An arginine on a helix of gamma-glutamylcyclotransferase stood out in this binding site, because side chains from several strands of a 73-residue minibinder gathered around it. All structures and outcomes described here came from computation, and none was measured in a laboratory.

Target sequence: MPANPLTFFNFAYGSNMSSARLRERVPSARVIGRAVLTGHQLVWHKVSKDGSGKCDVVATDAPRAVVHGVVYAIDQCQKAALDRAEGLGNGYSERRVDLEVNGEPLVATLYYATRTDSTLKPYSWYKAHVLAGAREHDLPATYRAAIEAIEATQDPDASRHTAQMKLVPQT

Starting binder: MKKPNTYLSFAKRKEGGYDLLIKVETSENDYDSVEFDGLSEETYNALFKKYKDDPNYGVVELEYDEKDDQDDV

Computed backbone of the complex, before any changes:
Amino acid sequence: MPANPLTFFNFAYGSNMSSARLRERVPSARVIGRAVLTGHQLVWHKVSKDGSGKCDVVATDAPRAVVHGVVYAIDQCQKAALDRAEGLGNGYSERRVDLEVNGEPLVATLYYATRTDSTLKPYSWYKAHVLAGAREHDLPATYRAAIEAIEATQDPDASRHTAQMKLVPQT
Amino acid sequence: MKKPNTYLSFAKRKEGGYDLLIKVETSENDYDSVEFDGLSEETYNALFKKYKDDPNYGVVELEYDEKDDQDDV
């Protein structure tokens, strides 16, 4: 499925799987469907300015390792805003990947980490947003359970924690 | 001229500040990028004026709020 010339596909695998959260930055985002990035695993080690670990996709030799996510179509005129929101050039880079959504091949962009620290943990509010997106799109129960099991830490900035938790969609 | 392989994203931060992100397509599916944060207004304006109408580059300008910088992916 090719994007039309005014849109691009983005593969969301972190908190951008939540449509409400993604649309706060790129209002044109609309769901195409679920997709699976094969040969990769979800790792929470991208260095964030807030002192936490954020999501990344890391290539692995394990033959059944996958990252589940959601493909969104987004207006091309909003790509620069998304790049800024994702810190492109400041700890994330991007690449194109071949995916399949509902039996249809497509090419999507994704962001991957270029600055990582394996000692970092996600903040609990970030993990809550990732889980909200995973539930919204009915990702596999075993995958959601694996996300639930990831150790998270409390954000030492209490006002940021409160503000971010208010934004988490209720199921 | 075909699709440019070099993209320049000029940004004015709502909180103050001038940034330039350069993105270069290094292969069909790969990019390399670098950001210059905190340019002087003079340098930012000079670079924007120089490149905004150059058909060899994909040029955009935007304003953004640093509070929206969340690393969500």
């Amino acid at each position: 499925m090719p994007a039309n010339p005014l849109t691009f596909f983005n593969f969301a695998y972190g908190s951008n799987m939540s449509s409400a959260r993604l649309r706060e930055r790129v209002p044109s985002a609309r769901v195409i469907g679920r997709a699976v990035l094969t040969g990769h695993q979800l790792v929470w080690h991208k260095v964030s300015k807030d002192g936490s670990g954020k999501c990344d996709v890391v290539a692995t030799d394990a033959p059944r390792a996958v990252v589940h996510g959601v493909v969104y179509a987004i207006d091309q005129c909003q790509k620069a805003a998304l790049d800024r929101a994702e810190g492109l050039g400041n700890g994330y880079s991007e690449r194109r990947v071949d995916l399949e959504v509902n039996g249809e091949p497509l090419v999507a962009t994704l962001y991957y980490a270029t600055r990582t620290d394996s000692t970092l943990k996600p903040y609990s509010w970030y993990k809550a947003h990732v889980l909200a997106g995973a539930r919204e799109h009915d990702l596999p129960a075993t995958y959601r359970a694996a996300i639930e099991a990831i150790e998270a830490t409390q954000d030492p900035d209490a006002s940021r924690h409160t503000a971010q938790m208010k934004l988490v969609p209720q199921t | 001229m075909k699709k440019p392989n070099t993209y320049l994203s000029f940004a004015k931060r709502k909180e103050g500040g001038y940034d330039l992100l350069i993105k270069v397509e290094t292969s069909e599916n790969d990019y390399d990028s670098v950001e210059f944060d905190g340019l002087s207004e003079e340098t930012y304006n000079a670079l924007f004026k120089k490149y905004k109408d150059d058909p060899n580059y994909g040029v955009v300008e935007l304003e953004y709020d640093e509070k929206d910088d969340q690393d969500d992916v």

That arginine, target R84, formed salt bridges with binder D19 and E35 and lay against binder A11, L62 and Y64. Nearby, the binder's third strand met the target's E94 and R96. The binder's acidic tail reached a basic region containing target R21, R25, K46 and K49, and its last residue, V73, nestled among target Y13, C55, Y92 and Y111. Each candidate was built on the running best and compared with it.

## Candidate 1: Y31F

Introducing Y31F into the binder was predicted to improve binding. On the third strand, the tyrosine had rested against target E94 and R96 and hydrogen-bonded to R96. Phenylalanine gave up that bond but kept the packing, suggesting that the ring was the useful part. This became the running best.

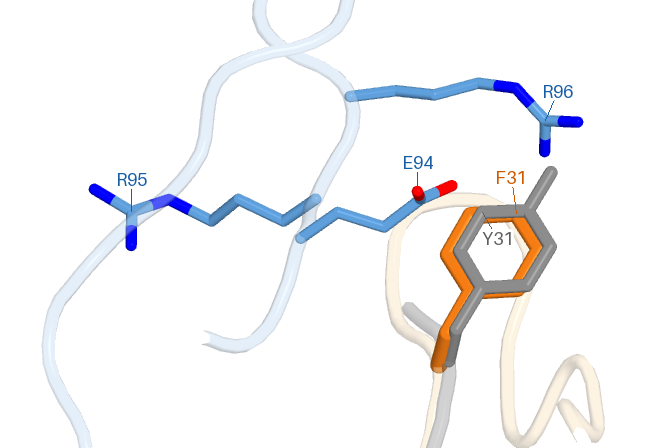
Y31F beside target E94, R95 and R96, with the old side chain gray, the new one orange and target residues blue. In every panel, a dashed line is a polar contact in that particular model; the text goes by what most predictions agree on, which may be fewer bonds.

## Candidate 2: S33A

Following S33A, predicted affinity was maintained. This third-strand position traded a hydrogen bond to the backbone of target G89 for nonpolar contact with target L88, plausibly an even exchange. The running best kept its serine.

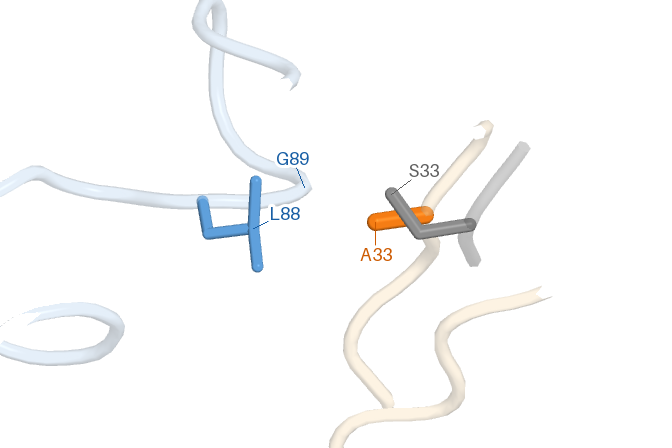
S33A beside target L88 and G89.

## Candidate 3: D68W

For the D68W variant, modelled binding strength stayed about level. The tail aspartate had only grazed target R25 and A85. Tryptophan leaned on R25 and hydrogen-bonded to it through the backbone, while binder D71 lost its packing against target K46. The added bulk brought no evident net benefit and was not retained.

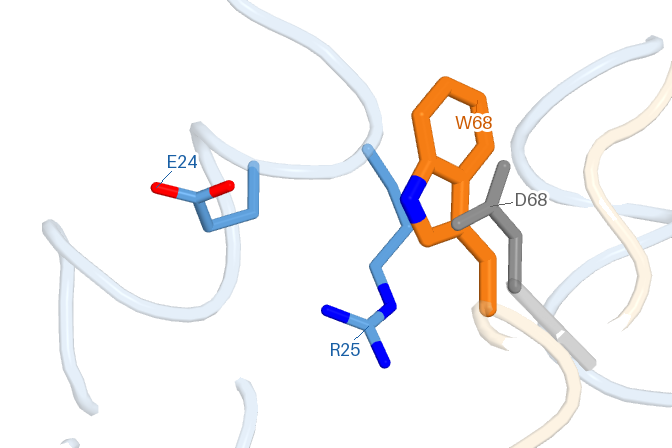
D68W near target E24 and R25.

## Candidate 4: D19A, L20G, F31L, D71L

Checked computationally, D19A, L20G, F31L and D71L together looked like a severe downgrade. Binder D19 and L20 had lightly touched target R84, F31 had covered target E94 and R96, and D71 had paired with target K46. The variant could not be placed reliably, so its contacts were unknown. Lost charge pairing, a missing ring or a strand loosened by glycine could each have contributed. The set was discarded.

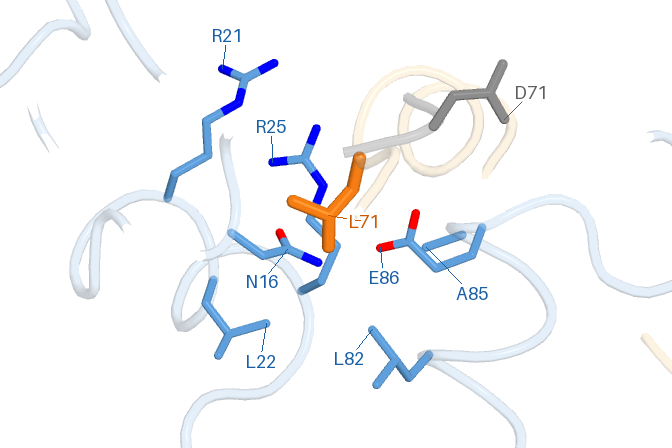
D71L, with the variant laid onto the earlier pose, near target R21, R25, A85 and E86.

## Candidate 5: D71F

With D71F introduced, computed affinity fell. The tail aspartate had formed a salt bridge with target K46, packed against K46, K54 and Y92, and shared a backbone hydrogen bond with A85. Phenylalanine instead lay against target E86, and neighboring binder D72 lost some contact with target S15 and R21. A small acid apparently seated the tail better than a ring, and D71 stayed.

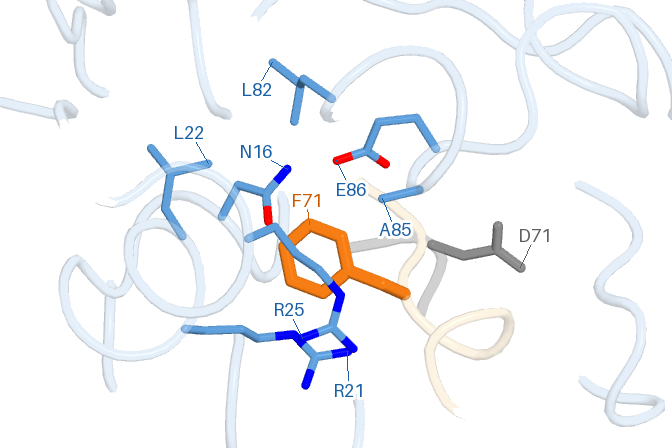
D71F, with the old binder laid onto the new pose, near target R21, R25, A85 and E86.

## Candidate 6: S33A, D69V

Introducing S33A with D69V was predicted to strengthen binding. Alanine again met target L88, while the tail valine gave up a salt bridge to target K49 and only brushed the surface. Binder F31 gained a backbone hydrogen bond with target E94. Since S33A alone had been neutral, the gain probably came from D69V or from the combination. Both were carried forward.

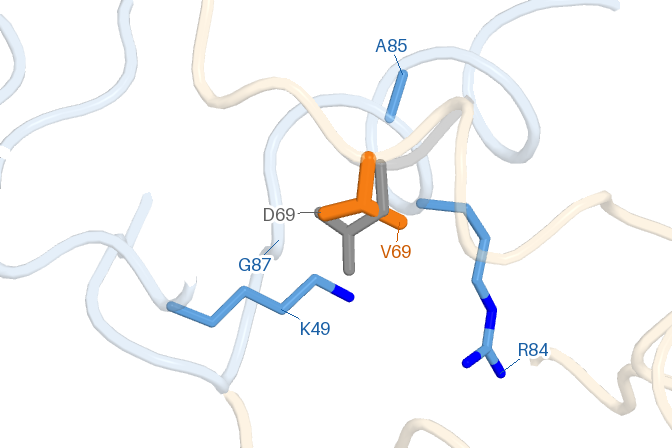
D69V near target K49, R84, A85 and G87.

## Candidate 7: S9T, V69E

After S9T and V69E, expected affinity roughly matched that of the running best. On the first strand, threonine packed against target R84 where serine had made a backbone hydrogen bond. Glutamate restored the salt bridge to target K49. That bridge seemed to be worth little, although opposing effects of the two substitutions could not be excluded. Neither was kept.

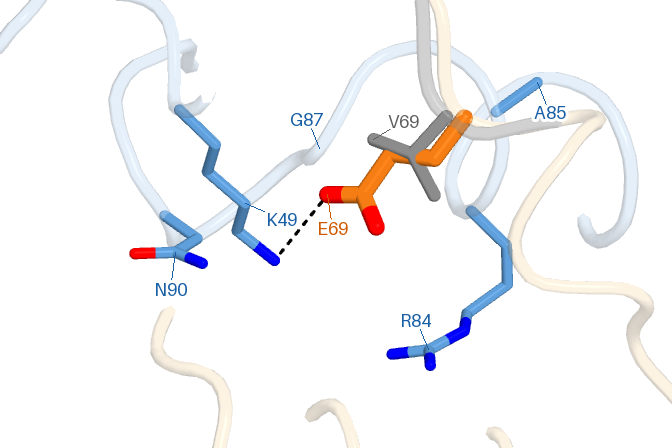
V69E near target K49, R84, A85, G87 and N90.

## Candidate 8: E35K

In the E35K variant, predicted binding strength persisted. The third-strand glutamate had formed a salt bridge with target R84 and a hydrogen bond with N90. Lysine placed a positive charge near R84 and lay against target G89. Tolerance of this reversal suggested that the acid contributed little overall. The running best was unchanged.

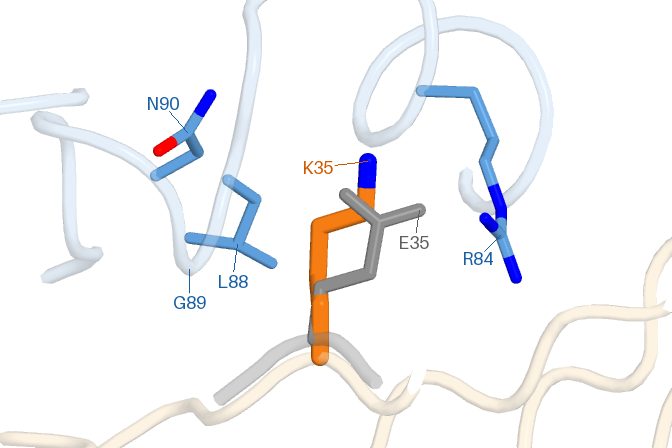
E35K beside target R84, L88, G89 and N90.

## Candidate 9: E25K

In the computed comparison, E25K looked like a wash. On the second strand, a salt bridge to target R96 gave way to two neighboring positive charges, while binder D30 gained a bridge to target R95. That pairing may have compensated, or the original may have been weak, as surface bridges often are. Lysine was not adopted.

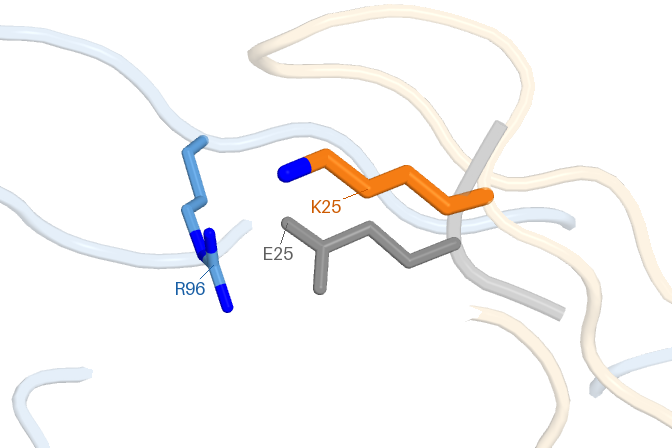
E25K beside target R96.

## Candidate 10: E25R, N29E, A33L, D72E

With E25R, N29E, A33L and D72E introduced, predicted affinity fell. Binder R25 faced the like charge of target R96, E29 lost packing against that arginine, and L33 spread across target L88, G89 and S93. Binder F31 lost its backbone bonds to target S93 and E94. In the tail, the longer E72 kept the salt bridge to target R21 but lost the one to target R25. Disturbance of either strand or tail could have explained the decline, and all four were dropped.

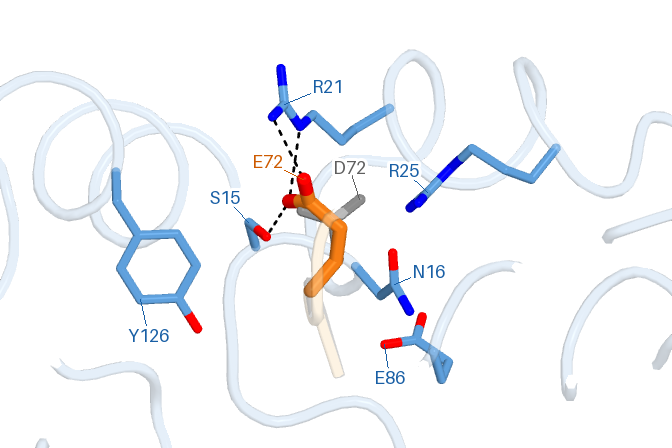
D72E among target S15, R21, R25, E86 and Y126.

## Candidate 11: L20D, D72Y

Introducing L20D and D72Y was predicted to weaken binding greatly. Binder D72 had bridged target R21 and R25 and hydrogen-bonded to S15, a role poorly suited to a bulky, neutral tyrosine. Binder L20 had hardly met the target, but a charge there might have destabilized the binder's fold. No dependable bound arrangement emerged to distinguish these explanations, and the pair was rejected.

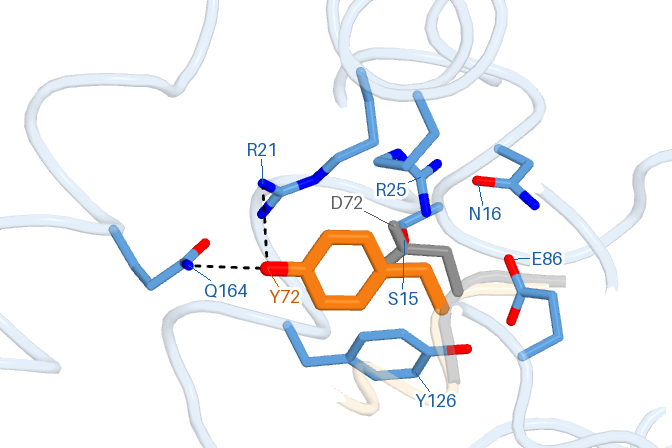
D72Y among target S15, R21, R25, E86 and Y126.

## Candidate 12: F10W, V73E

Following F10W and V73E, modelled affinity decreased sharply. First-strand F10 had skimmed target R84, and tryptophan made no consistent contact. The terminal glutamate made several hydrogen bonds but lost valine's packing against target C55 and Y111. Burying an extra charge in this aromatic pocket was a plausible cost, though tryptophan might also have disturbed the fold. Neither was retained.

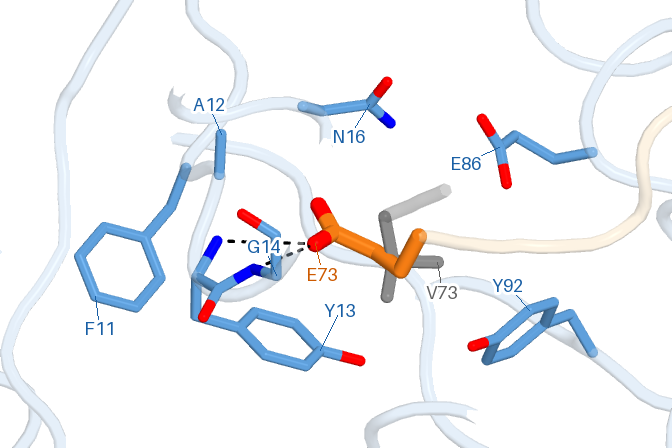
V73E among target A12, Y13, G14, E86 and Y92.

## Candidate 13: V69I, Q70R

With V69I and Q70R in the tail, computed binding strength persisted. Isoleucine remained as peripheral as valine. Arginine lost glutamine's hydrogen bond to target R21 and lay against the positive R21 and R25, but paired with target E24 and preserved the backbone bond to A85. Attraction and repulsion may have balanced. The running best stood.

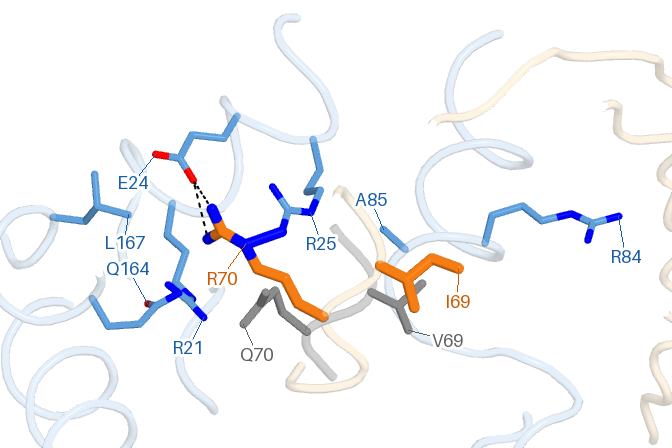
Q70R and V69I near target R21, E24, R25, R84 and A85.

## Candidate 14: E35L

Checked computationally, E35L looked like a major upgrade. Leucine surrendered the polar contacts with target R84 and N90, settled against G89 and formed a backbone hydrogen bond with it. Meanwhile, target R84 gained a hydrogen bond from binder S9, a salt bridge from D19 and packing from L21. Lysine had also removed the acid and touched G89, without benefit, so the likely advantage was a nonpolar side chain that let the sheet sit more snugly. E35L was carried forward.

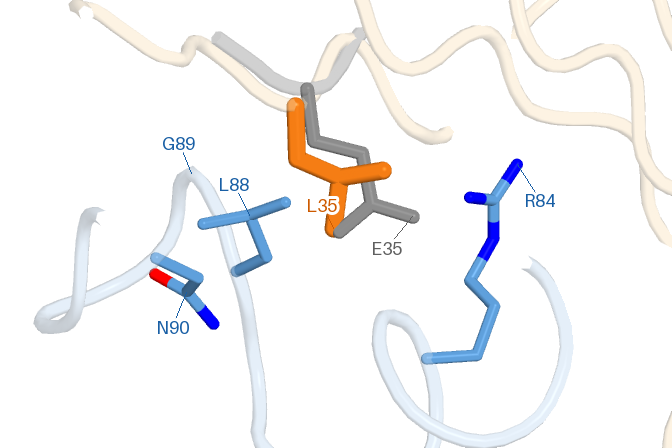
E35L beside target R84, L88, G89 and N90.

## Candidate 15: A11G, R13K, E25Q, D32E

With A11G, R13K, E25Q and D32E introduced across the sheet, predicted affinity rose. Binder positions 11 and 32 stayed in marginal contact with target R84 and S93 respectively, position 13 had no lasting contact, and Q25 gave up the salt bridge to target R96. Elsewhere, binder D30 paired with target R95, and the tail gained backbone bonds to target R25 and S15. The substituted residues' own contacts did not explain the gain. All four entered the running best.

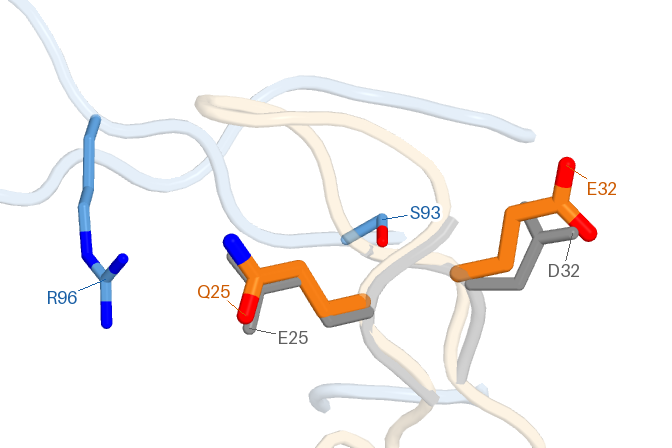
E25Q and D32E near target S93 and R96.

## Candidate 16: S9M, L21Y, E32Q, V69Y

Introducing S9M, L21Y, E32Q and V69Y was predicted to weaken binding severely. Methionine lost serine's side-chain hydrogen bond to target R84, and Y21 put a larger group against target R84 and L88. Binder Q32 bonded to target Y112 and Y69 met target K49 and G87, but binder D30 lost its bridge to R95. Crowding around R84 was one possible cause, though no substitution was isolated. None was kept.

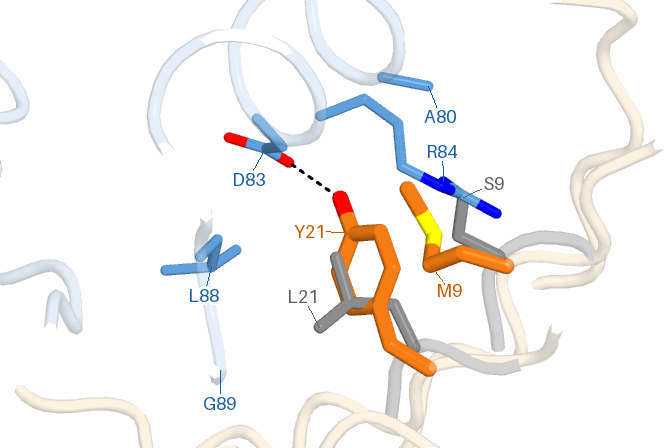
L21Y and S9M near target A80, D83, R84, L88 and G89.

## Candidate 17: N29F, Y64F

After N29F and Y64F, expected affinity dropped far below that of the running best. Loop residue N29 had packed against target R96 and shared a backbone hydrogen bond with it, whereas F29 found no stable partner. Binder D30 and F31 also lost contacts with that target strand. On the fourth strand, F64 still lay against target R84, making the loop the likelier source of the loss. Both were discarded.

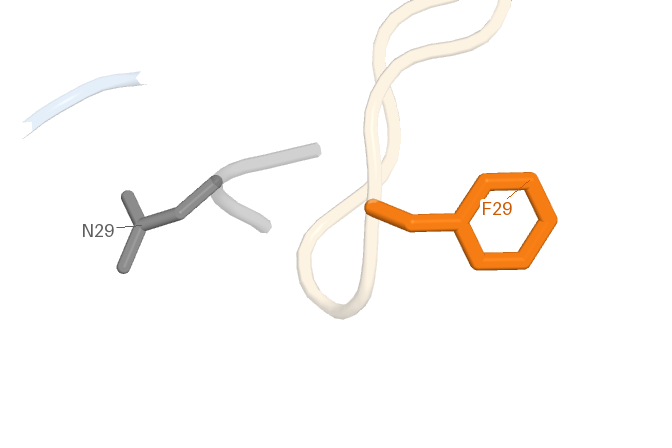
N29F, with the old binder laid onto the new pose and no target residue close enough to draw.

## The overall best

Candidate 15 was the best design, carrying A11G, R13K, E25Q, Y31F, D32E, S33A, E35L and D69V. It was predicted to bind far better than the start, with a confidently modelled interface.

Final binder: MKKPNTYLSFGKKKEGGYDLLIKVQTSENDFEAVLFDGLSEETYNALFKKYKDDPNYGVVELEYDEKDVQDDV

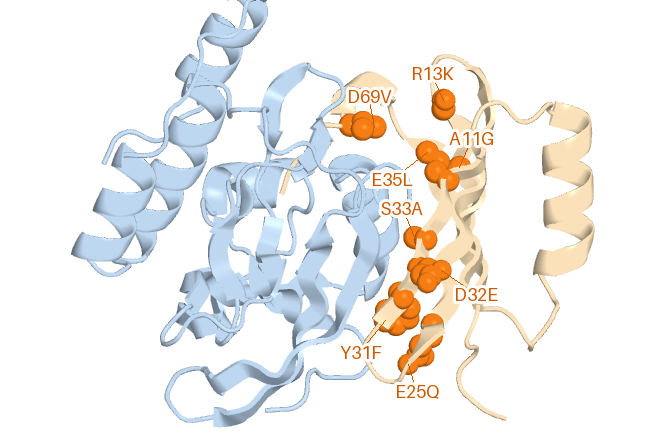
The final complex, with the target pale blue, the binder pale orange and side chains that differ from the start as orange spheres.

## What the target wanted

Along the binder's third strand, the predictions favored nonpolar side chains: phenylalanine at 31 against target E94 and R96 and, most clearly, leucine at 35 against target G89, with alanine accepted at 33. The best design also held target R96 with binder N29 and surrounded target R84 with binder S9, D19, L21, L62 and Y64. Salt bridges from binder positions 25, 35 and 69 appeared dispensable.

In the tail, the predictions favored aspartate at 71 for target K46, aspartate at 72 for target R21 and R25, and a compact hydrophobic valine at 73 for the tyrosine-lined pocket. They argued directly against phenylalanine at 71. Less certainly, because the substitutions came in groups, they argued against enlarging 72, charging 73, replacing L20, or adding bulk at 9, 21 and 29.